The surface this binder covers is largely helical and rich in arginine, with small and hydrophobic side chains lying between the charges. It belongs to a DUF2384 domain-containing protein from Alphaproteobacteria, of which our sequence may be a single domain. Every structure and binding outcome here comes from a model, and none has been measured.

The target reads: MLVEVPRTAALPDIPQITDREAEAMARAVIRLFDRWQISDAQAREILGGLPARTFARWKAGEIGRIDRDLATRLSLLMGIHKGLRYLFTDAARGYAWVKKPNSLFGGRTPLDIMAHGDIFSLARVRHYLDAERGGW

The starting binder, 90 residues long, reads: SKSKVEKFIEKNMKILKKALKSPDNNEDFKEFLIELEIEDTTEELYEFFKEVRKDKEIWDMLNKKQREIVDELYEEYKKEYEEELKKKNQ

Here is the predicted structure of the unmutated complex.
């Protein structure tokens, strides 16, 4: 059977990420950014220009309200990590990949693409990793 | 001494059990899964969910929906880990 049966809510209803789920994703993404060894400025740009005070609160474990755009960015970042884990048996090489110039991104690093601050740049990196995973 | 995988399982089984005893266990279970996803290796995740499915005490604490999620994650990580092993042998 070649017909894809969606398990997600890909229909008109937009899946709701609960406040607690978004908070958990925020905590996880803070750990991810530490593993990528990126600056706070870069991390904030990836999150759509998150204010410095808010990001500092996140690092202290004080996660406040997270709107849908930010929750979507967090979800995309979780998926990027999942793709890196699948593609790289050595986790350190997966984290390093984010900083390596890549011809599929015009010689820019995936980090540079993600730090553009727009959600489509995050989705582009996520899509590349999903395509590599799906080819197995 | 305990392997990295065994330490991962022991740590996260304690966290899972605490989440399942919580008054808000459905929410705590979801948060646990989200944070677990940031872990470094497919092997650790595969072996963890394999252990969750074998552990009668933990399995009995899971409700029906939680069991379905664990089964789905187990199959997903099993597939990913098997793919990883194929890459290493090539």
């Amino acid at each position: 059977m070649l017909v894809e049966v969606p398990r997600t809510a890909a229909l008109p209803d937009i899946p709701q990420i609960t406040d607690r789920e978004a908070e958990a994703m925020a905590r996880a993404v803070i750990r991810l950014f530490d593993r990528w060894q990126i600056s706070d400025a870069q991390a904030r740009e990836i999150l759509g220009g998150l204010p410095a005070r808010t990001f500092a609160r996140w690092k202290a474990g004080e996660i406040g309200r997270i709107d849908r755009d930010l929750a979507t960015r967090l979800s995309l970042l979780m998926g990027i990590h999942k793709g890196l884990r699948y593609l790289f048996t050595d986790a350190a090489r997966g984290y390093a990949w984010v900083k390596k110039p890549n011809s599929l991104f015009g010689g820019r690093t995936p980090l540079d693409i993600m730090a553009h601050g727009d959600i489509f740049s995050l989705a582009r990196v996520r899509h590349y990793l999903d395509a590599e995973r799906g080819g197995w | 001494s305990k392997s990295k995988v065994e330490k991962f399982i022991e740590k996260n089984m304690k966290i899972l059990k605490k989440a399942l005893k919580s008054p808000d266990n459905n929410e705590d279970f979801k948060e646990f899964l989200i944070e677990l996803e940031i872990e470094d290796t497919t092997e650790e995740l595969y072996e963890f969910f394999k252990e969750v499915r074998k552990d009668k005490e933990i399995w009995d604490m899971l409700n029906k929906k939680q069991r379905e999620i664990v089964d789905e994650l187990y199959e997903e990580y099993k597939k990913e880990y098997e793919e990883e092993l194929k890459k290493k042998n090539q």

The binder's second helix lies across target Arg20 to Arg35 and reaches Met78, His81 and Arg85, while its fifth helix meets target Lys82, Tyr86 and Thr89. Each design makes substitutions in the reference, the best binder so far, and is compared with it.

Should p.Asp28Thr + p.Asp40Arg + p.Glu80Met be avoided? Binder Asp28, Asp40 and Glu80 form salt bridges with target Arg20, Arg35 and Arg133, respectively. Asp40 also touches Ala91 and hydrogen-bonds to Tyr95, and Glu80 rests on Tyr86. As a set, yes: predicted binding drops. Those salt bridges vanish, Thr28 and Arg40 only graze the target, and Met80 keeps the Tyr86 contact. Placing arginine where an acid faced Arg35 may be costly, but we cannot apportion the loss.

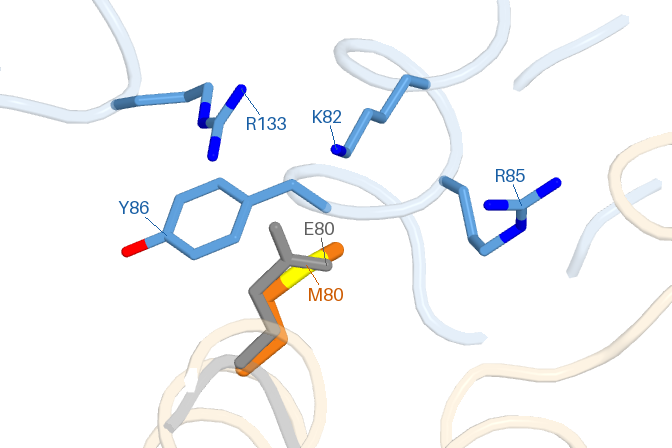
Here p.Glu80Met is shown near target Lys82, Arg85, Tyr86 and Arg133, with the old side chain gray, the new one orange and target residues blue. Each close-up shows one of several predicted models, with close polar atoms joined by dashes; the description keeps to bonds found in a majority of the models.

Is p.Glu37Arg + p.Ile38Lys + p.Asp60Asn worth pursuing? Binder Glu37 pairs with target Arg85, and Ile38 nestles against Ala28, Arg31, Met78 and His81, its backbone hydrogen-bonding to Arg35 and His81. Asp60 has no lasting contact. No, this design is predicted to bind far worse. The model cannot place it reliably, though repulsion between the new positive charges and the target's arginines is a plausible cause.

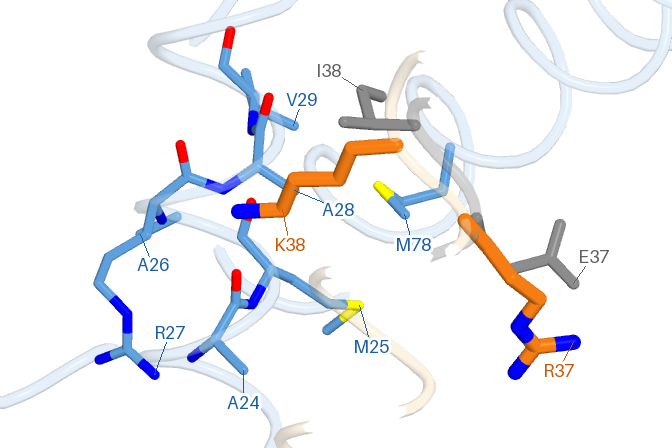
With the variant laid onto the reference's position, p.Glu37Arg + p.Ile38Lys appears near target Ala24, Arg27, Ala28 and Met78.

Does p.Glu27Arg + p.Glu31Asp + p.Ile38Met compromise recognition of the target? Binder Glu27 leans on target Arg20, Glu31 bridges Arg20 and Arg27, and Ile38 sits between Ala28 and Met78. Yes, predicted recognition suffers badly, and again no trustworthy complex emerges. Arginine might repel Arg20, aspartate might fall short of its partners, or methionine might fit poorly.

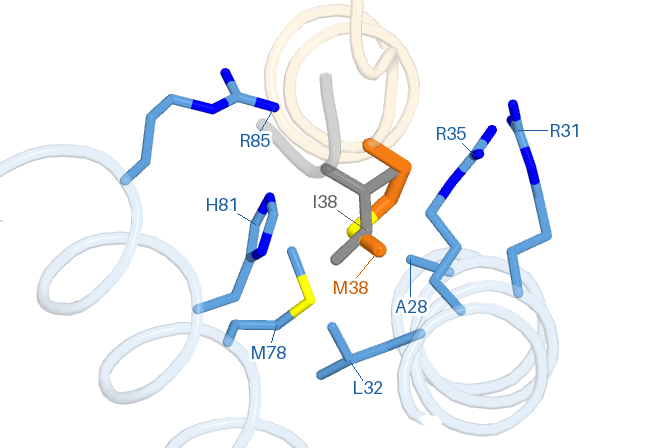
The p.Ile38Met substitution is shown among target Ala28, Arg31, Met78 and His81.

Does p.Ile38Gln hurt binding? This time the branched isoleucine against target Ala28, Arg31, Met78 and His81 changes alone. Yes, predicted binding falls sharply. Gln38 adds a hydrogen bond to Arg35 but no longer packs against Met78 or His81, and binder Glu31 loses its salt bridge to Arg27. A long, flexible side chain may be a poor match for this partly hydrophobic spot.

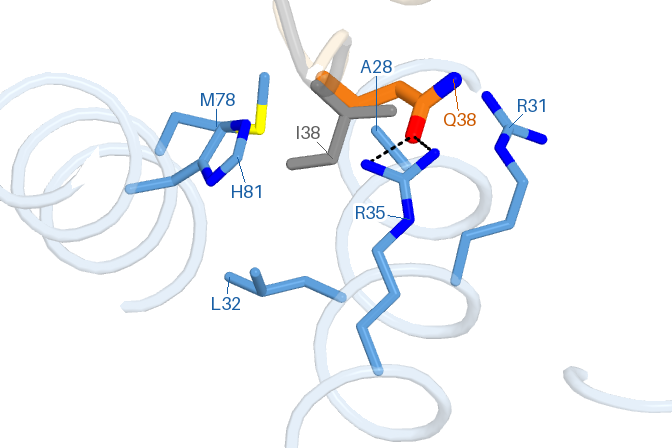
The p.Ile38Gln substitution is shown with target Ala28, Arg31, Arg35, Met78 and His81.

In which direction does p.Glu27Lys + p.Glu37Gln + p.Glu39Leu push binding? Binder Glu27 touches target Arg20, while Glu37 and Glu39 form salt bridges with Arg85 and Arg31, respectively. Steeply downward, says the prediction. With no reliable arrangement to inspect, we can only suspect the combined loss of negative charge against a basic surface.

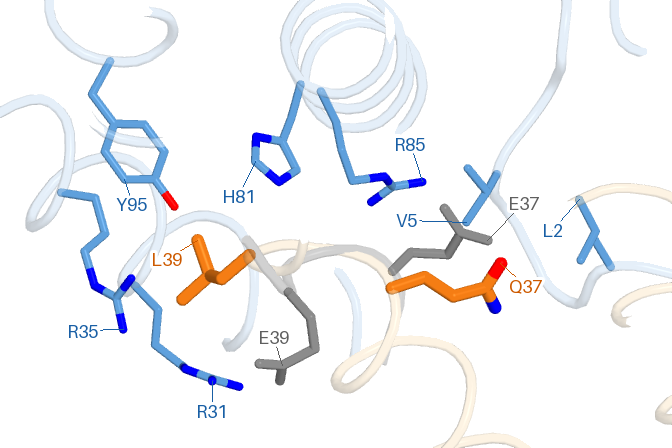
The pair p.Glu37Gln + p.Glu39Leu is shown near target Arg31, Arg35, His81 and Arg85.

What consequence does p.Glu39Gln have for binding? Binder Glu39, in the loop after the second helix, pairs with target Arg31 and hydrogen-bonds to His81 through the backbone. Predicted binding becomes stronger, and this design becomes the reference. Gln39 keeps the backbone bond but gives up the salt bridge, and neighboring Ile38 loses its Arg31 contact and its backbone bond to His81. These losses do not explain the gain, but they suggest that position 39 needs no charge.

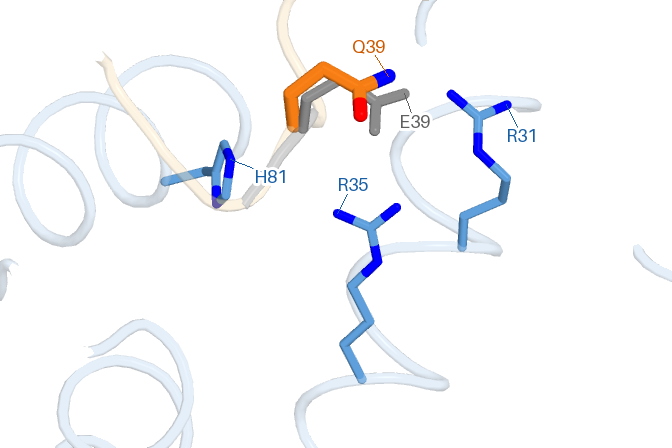
The p.Glu39Gln substitution is shown beside target Arg31, Arg35 and His81.

Should p.Glu27Trp be avoided? Binder Glu27 lies against target Arg20 without forming a salt bridge. Yes, predicted binding drops a long way. Trp27 actually touches more of the target, spreading over Thr18, Arg20 and Glu21. Perhaps this polar patch prefers an acid to a large aromatic ring.

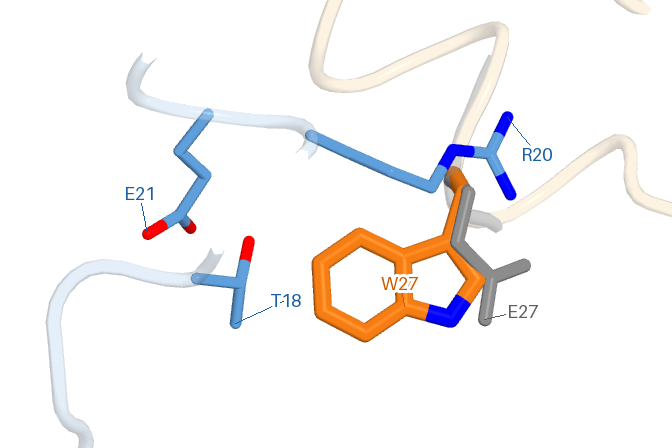
The p.Glu27Trp substitution is shown against target Thr18, Arg20 and Glu21.

Is p.Ile38Thr + p.Thr42Ile + p.Glu84Gln worth pursuing? Binder Ile38 now contacts target Ala28, Met78 and His81, Thr42 brushes Arg85 from the third helix, and Glu84 rests on Thr89. No, the combination is predicted to bind much worse. Thr38 retains Ala28 and Met78 and hydrogen-bonds to Arg31, but Ile42 and Gln84 find no stable partner. Binder Asp40 also loses Ala91, and Glu83 its hydrogen bond to Tyr86. The interface seems to loosen in several places, with no single substitution clearly responsible.

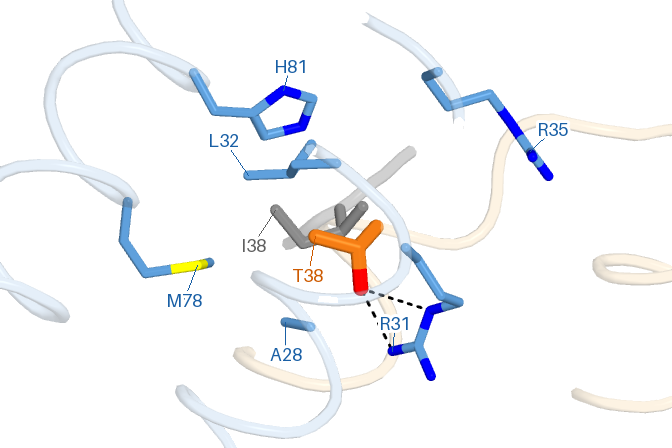
The p.Ile38Thr substitution is shown among target Ala28, Arg31, Met78 and His81.

Does p.Glu27Lys + p.Asp40Gly + p.Glu76Asn compromise recognition? Binder Glu27 meets target Arg20, Asp40 engages Arg35, Ala91 and Tyr95, and Glu76 pairs with Lys82. Yes, recognition is predicted to be severely compromised, and the binder's placement is uncertain. Removing acids from across this positive surface probably contributes, and glycine may also slacken the loop.

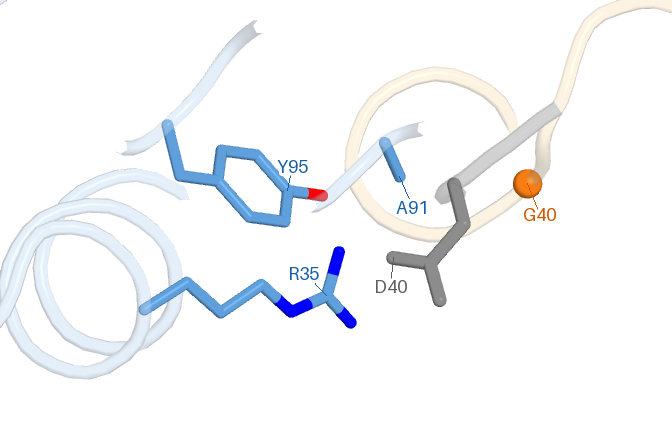
With the variant laid onto the reference's position, p.Asp40Gly appears near target Arg35, Ala91 and Tyr95.

Does p.Glu31Arg + p.Glu35Val + p.Glu37Met hurt binding? Binder Glu31 forms salt bridges with target Arg20 and Arg27, Glu35 with Arg27 and Arg31, and Glu37 with Arg85. Yes, it hurts predicted binding, and the binder docks differently. Arg31 of the binder now sits by target Ile14 and the like-charged Arg68, Val35 meets Val5, Pro12 and Ile14, and Met37 meets Phe120, Ala123 and Arg124. Together, the original acids probably hold the helix in position.

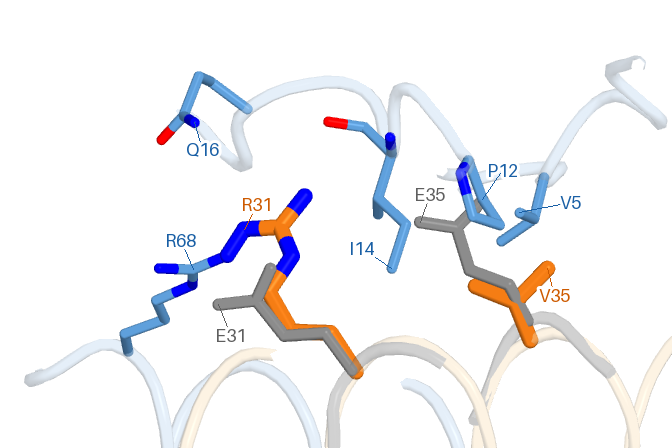
With the old binder laid onto the new position, p.Glu31Arg + p.Glu35Val appears near target Val5, Pro12, Ile14 and Arg68.

In which direction does p.Glu37Ala + p.Ile38Phe + p.Lys87Arg push binding? Binder Glu37 touches target Met78 and pairs with Arg85, Ile38 contacts Ala28, Met78 and His81, and Lys87 hydrogen-bonds to Tyr86. Far downward, in the model. Phe38 reaches Val29 and Leu32 as well, and Arg87 adds a bond to the Tyr86 backbone, but Ala37 forfeits the salt bridge and the Met78 contact. That loss, or crowding by the ring, may outweigh the additions.

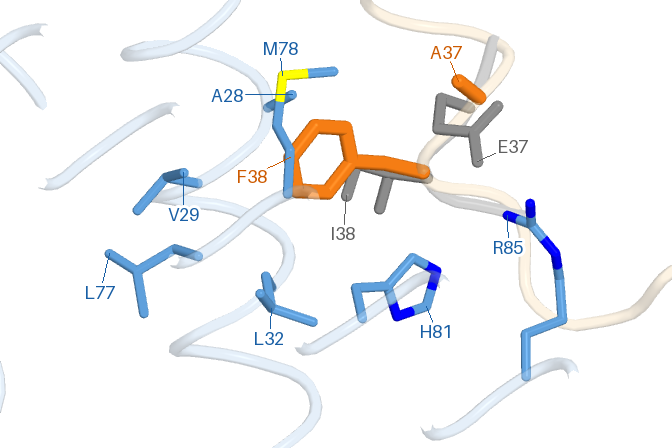
The pair p.Glu37Ala + p.Ile38Phe is shown with target Ala28, Val29, Leu32, Met78 and Arg85.

What consequence does p.Lys30Glu have? Binder Lys30 makes only glancing contact with target Glu21. Predicted binding becomes weaker. Glu30 brings its negative charge close to that of Glu21, so repulsion is the likely reason. Even on a basic surface, an acid has to suit its immediate neighbor.

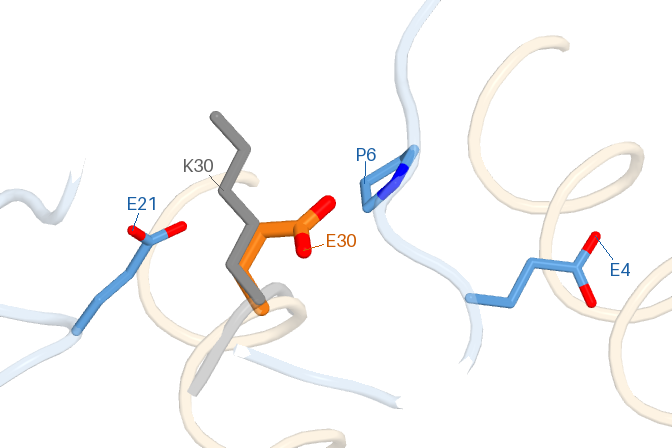
The p.Lys30Glu substitution is shown near target Glu4, Pro6 and Glu21.

Should p.Asp28Tyr be avoided? Binder Asp28 forms a salt bridge with target Arg20. Not necessarily: predicted binding is about the same, and the reference stays. Tyr28 hardly meets Arg20, and binder Glu80 loses touch with Tyr86. The salt bridge appears dispensable, perhaps because binder Glu31 also pairs with Arg20.

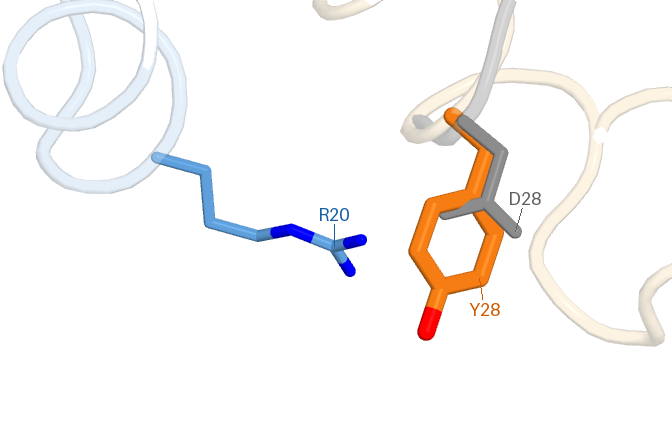
The p.Asp28Tyr substitution is shown beside target Arg20.

Is p.Thr41Tyr worth pursuing? Binder Thr41, in the loop leading to the third helix, only skims target Arg85. No, it is predicted to bind far worse. Tyr41 has no persistent contact, yet its surroundings shift: binder Gln39 loses its backbone bond to His81 and Glu83 its bond to Tyr86, while Asp40 gains packing against Tyr95 and Glu80 a salt bridge to Arg85. The bulky ring may disturb the loop's shape.

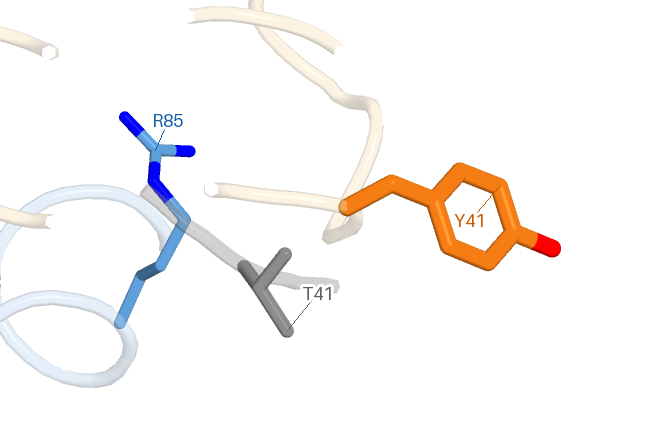
The p.Thr41Tyr substitution is shown near target Arg85.

Does p.Ile34Tyr compromise recognition? Binder Ile34 lies against target Val3, Glu21, Ala24 and Met25. Yes, predicted recognition is much poorer. Tyr34 keeps all of these except Val3, so the contacts say little about so large a drop. Possibly this mostly hydrophobic patch suits a compact aliphatic group better than a long ring with a polar tip.

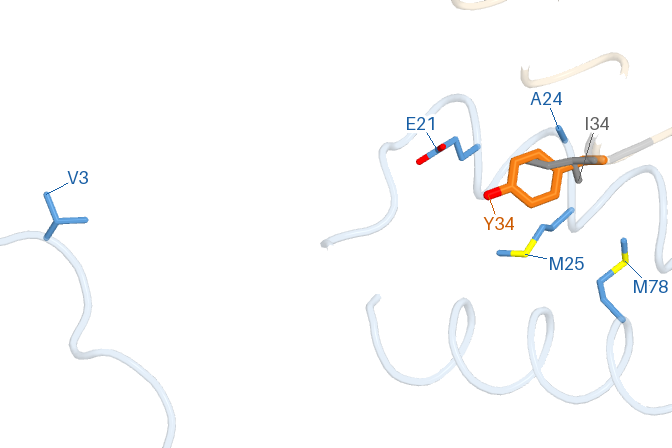
The p.Ile34Tyr substitution is shown with target Val3, Glu21, Ala24 and Met25.

Does p.Ile38Thr + p.Asp60Lys + p.Glu84Gln hurt binding? Binder Ile38 contacts target Ala28, Met78 and His81, Asp60 in the fourth helix has no regular partner, and Glu84 rests on Thr89. No, it greatly helps predicted binding, and this design becomes the reference. Thr38 fits against Ala28 and Leu32, hydrogen-bonds to Arg31 and regains the backbone bond to His81. Gln84 keeps Thr89 and hydrogen-bonds to the backbone of Arg85 and Tyr86. Binder Ile34, Glu37 and Glu72 newly reach target Pro12, Leu11 and Ala9, respectively.

These additions may underlie the gain, but Thr38 and Gln84 fared badly alongside p.Thr42Ile. Since neither Ile42 nor Lys60 steadily touches the target, direct contacts at those positions cannot explain the reversal, and the credit belongs to the combination.

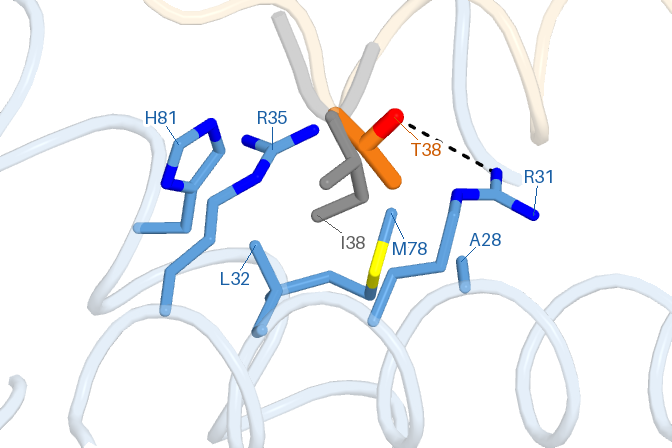
The p.Ile38Thr substitution is shown with target Ala28, Arg31, Leu32, Arg35 and His81.

The best design overall therefore carries p.Ile38Thr + p.Glu39Gln + p.Asp60Lys + p.Glu84Gln. It is predicted to bind far better than the starting binder, through a confidently modelled interface.

Its sequence reads: SKSKVEKFIEKNMKILKKALKSPDNNEDFKEFLIELETQDTTEELYEFFKEVRKDKEIWKMLNKKQREIVDELYEEYKKEYEEQLKKKNQ

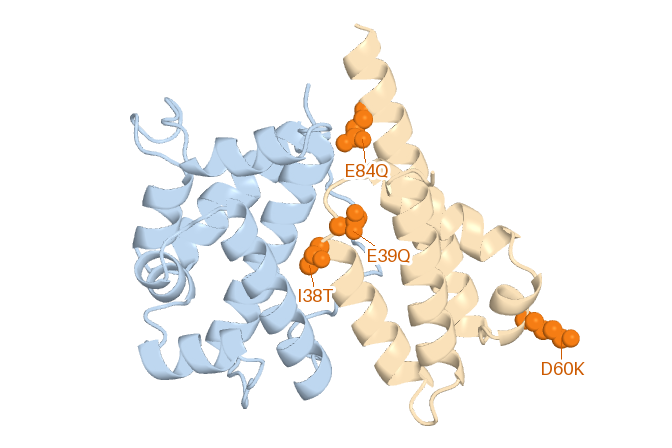
The whole final complex is shown with the target pale blue, the binder pale orange and the side chains that differ from the start as orange spheres.

So what does this target want? The predictions favor binder acids at 31, 35, 37 and 40, facing target Arg20, Arg27, Arg31, Arg35 and Arg85, and at 76 and 80, facing Lys82 and Arg133, although these were only changed in groups. They also favor keeping glutamate at 27, whereas 28 tolerates tyrosine and 39 does better as neutral glutamine. Compact, branched side chains suit the middle of the interface: isoleucine at 34, against target Ala24 and Met25, and isoleucine or threonine at 38, against Ala28. Threonine there and glutamine at 84 are favored in the company of Lys60 and Thr42.

The predictions argue against large aromatics at binder positions 27, 34 and 41, long side chains at 38, an acid at 30 beside target Glu21, and new positive charges facing the target's arginines.